The target was a thioesterase from Actinomycetes, possibly a single domain of the full protein, and the starting design was a 93-residue minibinder.

Target sequence: MRRRVPFSDVDMHGHVHNGVYCSYAETAINEFLREEGLTERFDPRADAHGVVYHVKRIELDYEGSAGFDDVLDLAAAVHRVGNSSLTFSVAVTRAEDGAPVARAEVVWVCVDPGKGRPRPLPEPTRKALAAVRGPERPAETEAPRRRNEER

Starting binder: SVHTITISSDDIELVLTVERDDAGRSRLDLHIRNGPTGLTLRLRQTYPFSLDELRSLLRFARDQFRRNATSEEGRAEAELFFERALELVDALQ

Backbone model:
């Protein structure tokens, strides 16, 4: 997905506050789940009752700065599906030139709401996640049919 | 060179590591864990950082630990812990 940096996201020097990238990562994951039709799998009212998801780990690597009115590409994907855990990856790049800005890895753990202990992912959710492809690499698929036009 | 600062309470441990390379560039690695809940945050910056950026990371971490808390006691501990951490960062100036 793409996000234009609003004035409210930047500090007095015009750079995005580092904490805001975590919000960008969460937004990218949520939009990924929405686009793939998976939001209900993580809503307790819609999925098999008896599990909830907690954030277990967030890793964020800041690789460059961004400023007001920059357009960022936020690419989220399912990186790994474990027994009780789900790992998302998010790449934040500058849309204009593809320059890396940040990377995030977010781990959710499936838990028993009563005890908070890890539980295996519900099998329907595991199957749905296994069917999901990661987001396309930036710009890689935008002109596939014209690659050999001059052959 | 590597410099490490540890701040801890009964439930929360924060390890701040500052690394300088041969070119004098600083890297930051902030690792925070809640033992009882297992929540872990690791926030790394691979280009020079400011104390304002460190404060921003600590405020984000506070919000995550508050959101993950399952009791008012856990939320209050997160508030107190990160208030103390921010005060210690202010002392680094």

The site on the target comprised a strand from H54 to Y62, the loop after it, a helical surface bearing N18, G19, C22 and E26, and nearby loop residues including D11, V16 and H17. The binder paired its fourth strand with the target's strand and laid its first helix across the adjoining surface. Nothing was measured experimentally: all structures and binding effects here are computational predictions.

## Step 1: L43->F

The L43->F variant was predicted to bind the target better. On the binder's pairing strand, leucine had only grazed target C22 and L60, whereas phenylalanine rested firmly against them and reached Y62. The larger ring probably filled a hydrophobic space between the target's helix and strand. This variant became the current lead.

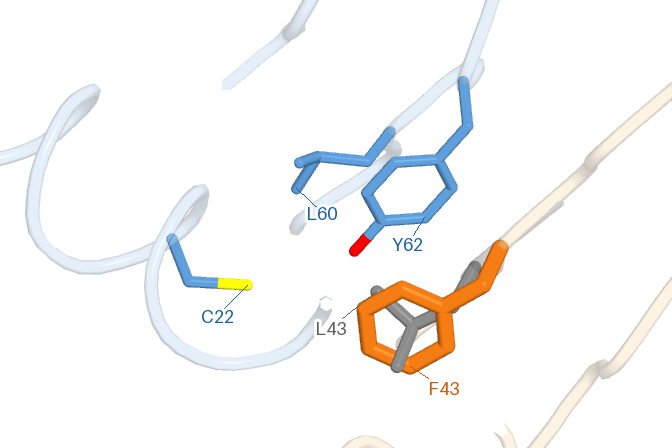
Binder L43->F beside target C22, L60 and Y62, with the old side chain in gray, the new one in orange and target residues in blue. Only one of the repeated predictions is pictured each time, with dashes for its possible hydrogen bonds; some don't hold up in repeat predictions, and the text doesn't count them.

## Step 2: S56->D

Predicted binding held with S56->D. Serine, on the binder's helix, had hydrogen-bonded to the backbone of target G19, and aspartate bonded to target H17 instead. One polar interaction seemed to substitute for the other, and the current lead kept serine.

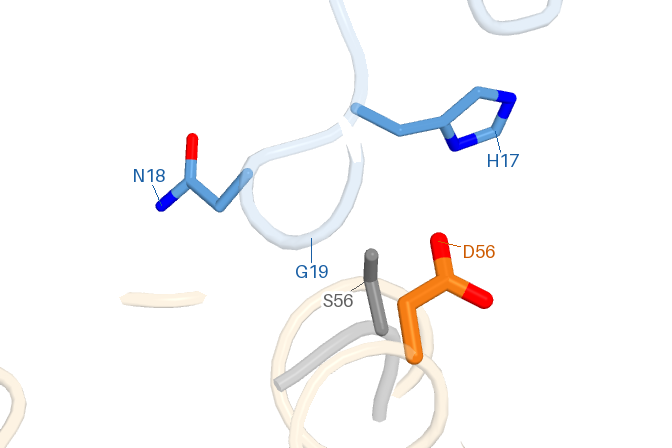
Binder S56->D with target H17, N18 and G19.

## Step 3: E53->Q

E53->Q was computed to be favorable for binding. Both side chains lay against target N18 from the binder's helix, so the contacts did not explain the gain. Possibly a neutral amide, able to donate hydrogen bonds, suited the neighborhood of target D11 better than a negative charge. Q53 joined F43 in the current lead.

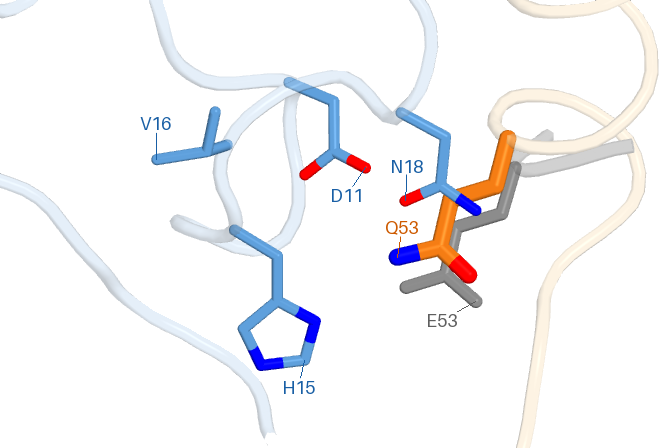
Binder E53->Q with target D11, H15, V16 and N18.

## Step 4: F60->H

F60->H appeared in the model to impair binding. Phenylalanine had reached from the binder's helix to target C22 and I58; histidine retained only C22, although binder Q53 gained a hydrogen bond to target N18. Burying a polar, still bulky ring beside these nonpolar residues may have been the cost. The mutation was dropped.

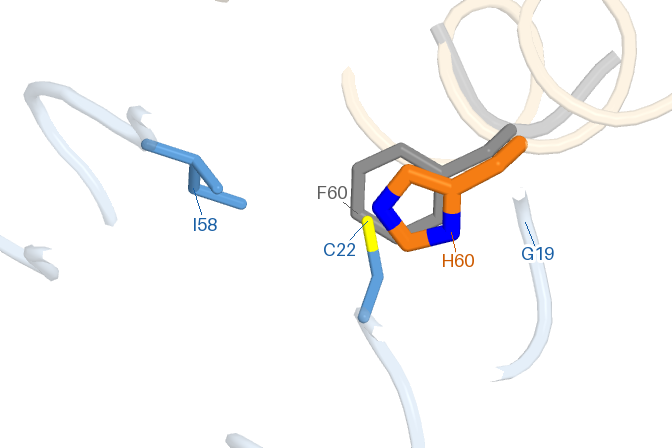
Binder F60->H with target G19, C22 and I58.

## Step 5: L57->A

The L57->A change decreased the binder's predicted affinity. This helix leucine had nestled against target N18 and Y62, while alanine merely brushed N18 and G19. Binder R42 gained contact with target E59, and binder Q53 a hydrogen bond to target N18, but these apparently could not make up for the lost packing. Leucine stayed.

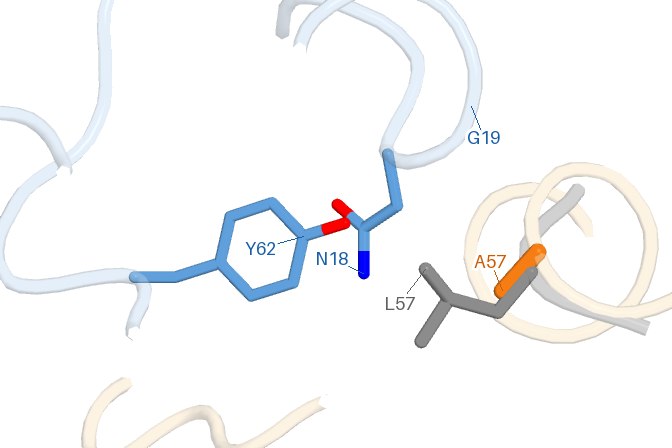
Binder L57->A with target N18, G19 and Y62.

## Step 6: Q45->R

The Q45->R variant was expected to bind less well. Like glutamine, arginine extended from the binder's strand to hydrogen-bond with target N18 and lie against Y62. The contacts therefore offered no explanation, though the extra length or positive charge may have been hard to accommodate. The current lead was unchanged.

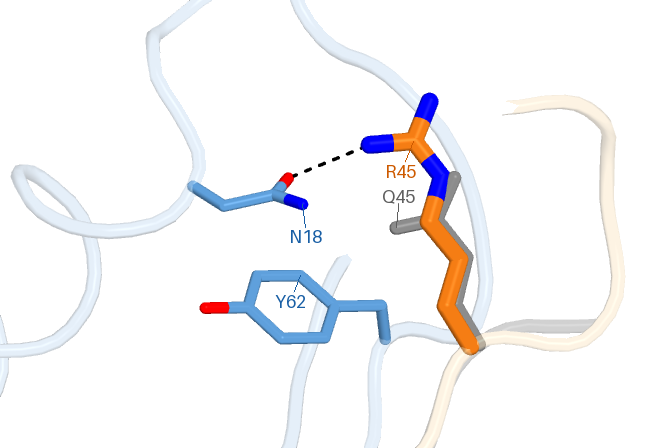
Binder Q45->R with target N18 and Y62.

## Step 7: Q53->F

Modeled binding worsened sharply with Q53->F. The ring kept glutamine's contact with target N18 and added Y62, but binder Q45 lost its hydrogen bond to N18, and binder L39 lost contact with target K56. A bulky aromatic in this polar corner probably disturbed how the binder sat. Glutamine was retained.

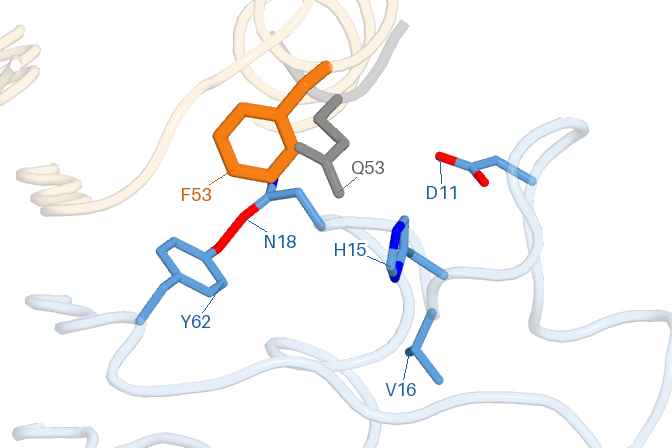
Binder Q53->F with target D11, H15, V16, N18 and Y62.

## Step 8: L39->S

L39->S was predicted to be highly unfavorable for binding. At the start of the binder's pairing strand, leucine had covered target V55 and K56, which serine scarcely reached. On the binder's helix, Q64 also lost contact with target I58, and N68 its hydrogen bond to the target V55 backbone. Leucine seemed to anchor this whole end of the interface, and it was kept.

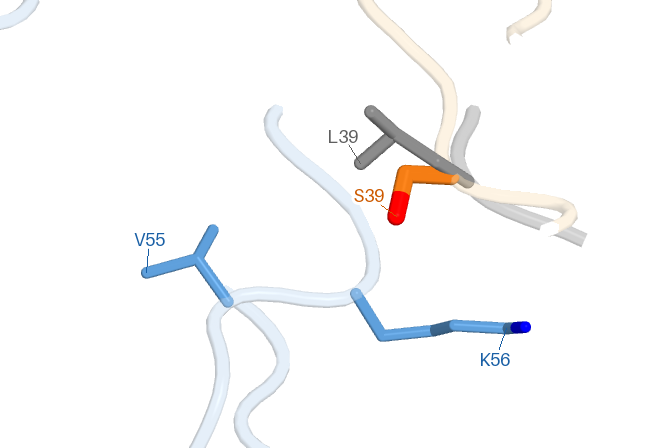
Binder L39->S with target V55 and K56.

## Step 9: R44->N

R44->N appeared to weaken binding in the model. The binder's strand kept its backbone bonds to target L60 and Y62, but arginine's salt bridges to target E59 and D61 gave way to a hydrogen bond and packing with D61. Binder R42 gained contact with target E59, while binder N68 lost its bond to the target V55 backbone. The contacts left the cause uncertain; asparagine's low preference for strands may have contributed. The mutation was not kept.

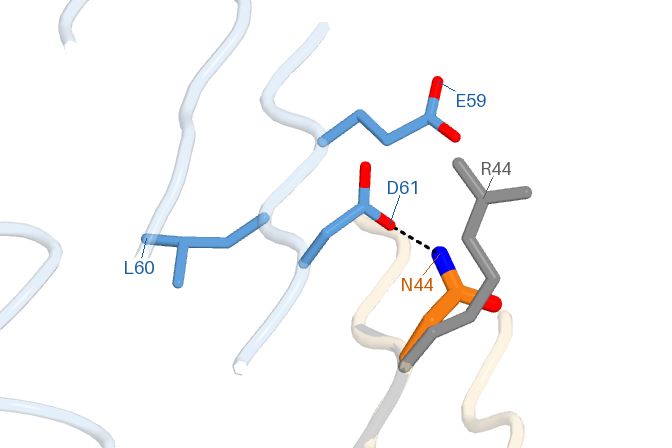
Binder R44->N with target E59, L60 and D61.

## Step 10: F60->A

The F60->A change increased the binder's predicted affinity. Alanine gave up the ring's contacts with target C22 and I58 and sat against target G19. Meanwhile, binder Q53 formed hydrogen bonds to target D11 and the backbone of V16 and N18. Removing bulk probably let the binder's helix settle into a better fit, which histidine would have been too large to allow. A60 joined F43 and Q53 in the current lead.

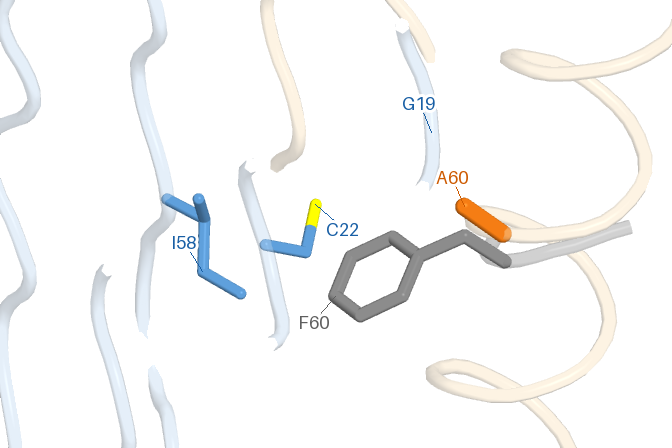
Binder F60->A with target G19, C22 and I58.

## Step 11: F43->M

The F43->M variant was predicted to bind far worse. Of the target residues that phenylalanine had engaged, methionine held L60 but lost C22 and Y62. Together with the original leucine, this suggested that hydrophobicity alone was insufficient, and that a broad ring was needed to span the space. Phenylalanine stayed.

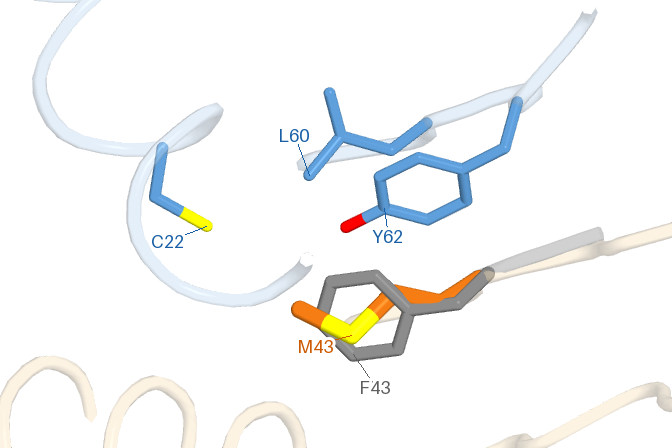
Binder F43->M with target C22, L60 and Y62.

## Step 12: Q45->S

Computed binding stayed about level with Q45->S. Serine lost glutamine's hydrogen bond to target N18 and made only glancing contact with Y62, and binder Q64 lost contact with target V55. However, binder F49 now rested against target N18 and Y62, perhaps compensating. Shortening this side chain was thus tolerated where lengthening it had not been. The current lead kept glutamine.

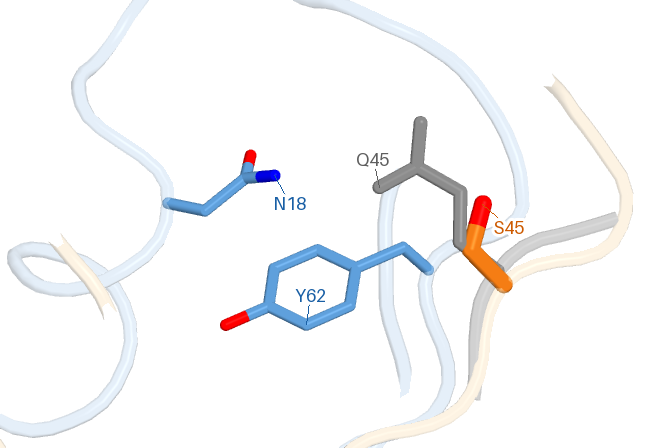
Binder Q45->S with target N18 and Y62.

## Step 13: Y47->I

Y47->I was essentially neutral for predicted binding. From a binder loop, tyrosine had lain along target Y62, E63 and G64 and hydrogen-bonded to the G64 backbone. Isoleucine kept only the packing on G64, and binder L39 lost contact with target K56. The tyrosine's interactions at this edge of the site apparently added little, but with no gain the mutation was set aside.

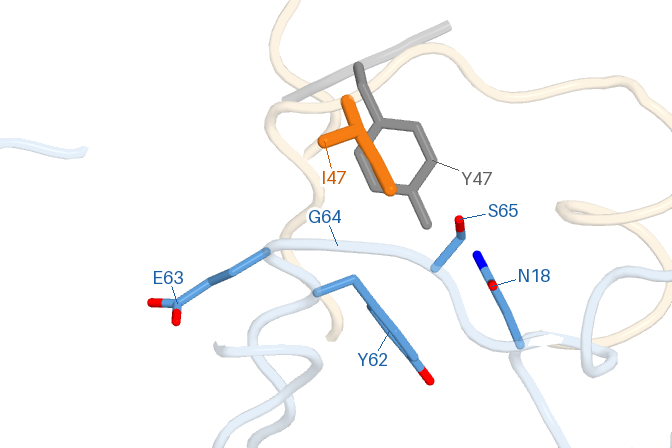
Binder Y47->I with target N18, Y62, E63, G64 and S65.

## Step 14: R44->V

R44->V appeared to leave modeled binding about the same. Valine lost arginine's side-chain contacts with target E59 and D61 but preserved the backbone bonds to L60 and Y62. Lost salt bridges alone were therefore unlikely to explain the asparagine result. Valine favors strands, so supporting the backbone pairing may have mattered more than charge. Arginine remained in the current lead.

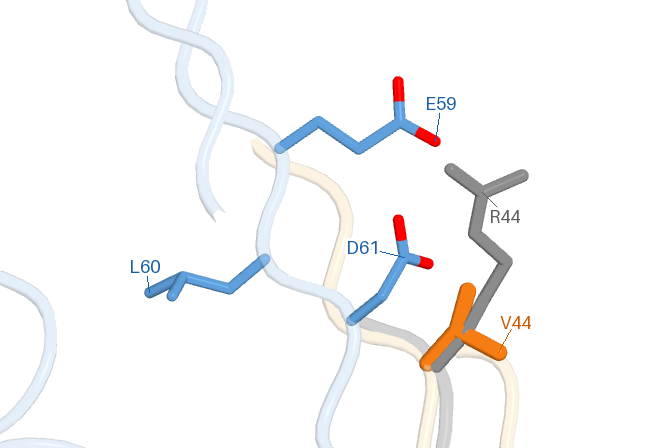
Binder R44->V with target E59, L60 and D61.

## Step 15: S56->L

The S56->L change lowered the binder's predicted affinity. Leucine traded serine's hydrogen bond to the target G19 backbone for packing on target H17, and binder Q53 lost its bonds to target D11, V16 and N18. Unlike aspartate, leucine offered no replacement hydrogen bond, and its bulk may have held the helix away from this polar patch. Serine was kept.

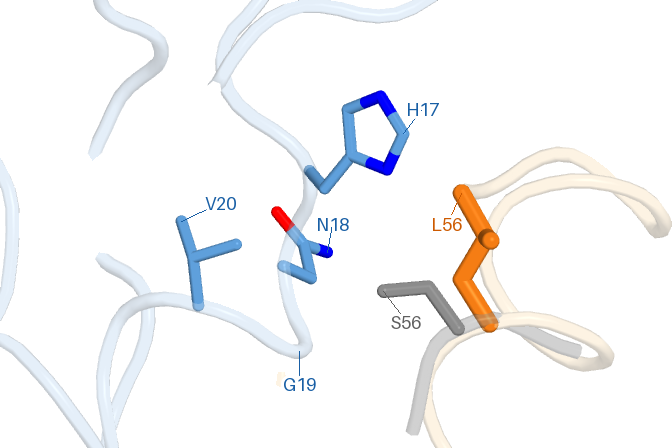
Binder S56->L with target H17, N18, G19 and V20.

## The final design

The best design was the one reached in step 10, carrying L43->F, E53->Q and F60->A. It was predicted to bind far better than the starting design, and its interface was modeled with confidence.

Final binder: SVHTITISSDDIELVLTVERDDAGRSRLDLHIRNGPTGLTLRFRQTYPFSLDQLRSLLRAARDQFRRNATSEEGRAEAELFFERALELVDALQ

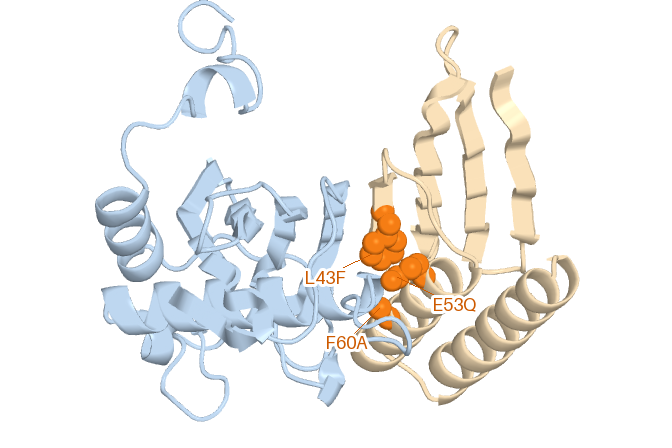
The final complex, with the target in pale blue, the binder in pale orange and the side chains that differ from the start as orange spheres.

## What this target wants

The predictions favored a binder strand paired with the target's backbone from K56 to Y62 and supported by hydrophobic packing: leucine at binder position 39 over target V55 and K56, and phenylalanine at 43 across target C22, L60 and Y62. On the binder's helix, they favored leucine at 57 against target N18 and Y62, a small alanine at 60 facing target G19, glutamine at 53 for the polar patch at target D11, V16 and N18, and serine or aspartate at 56.

There was more latitude at binder positions 44 (arginine or valine), 45 (glutamine or serine) and 47 (tyrosine or isoleucine). The predictions argued most strongly against serine at 39, methionine at 43 and phenylalanine at 53. They also disfavored a ring at 60, alanine at 57, leucine at 56, glutamate at 53, arginine at 45 and asparagine at 44.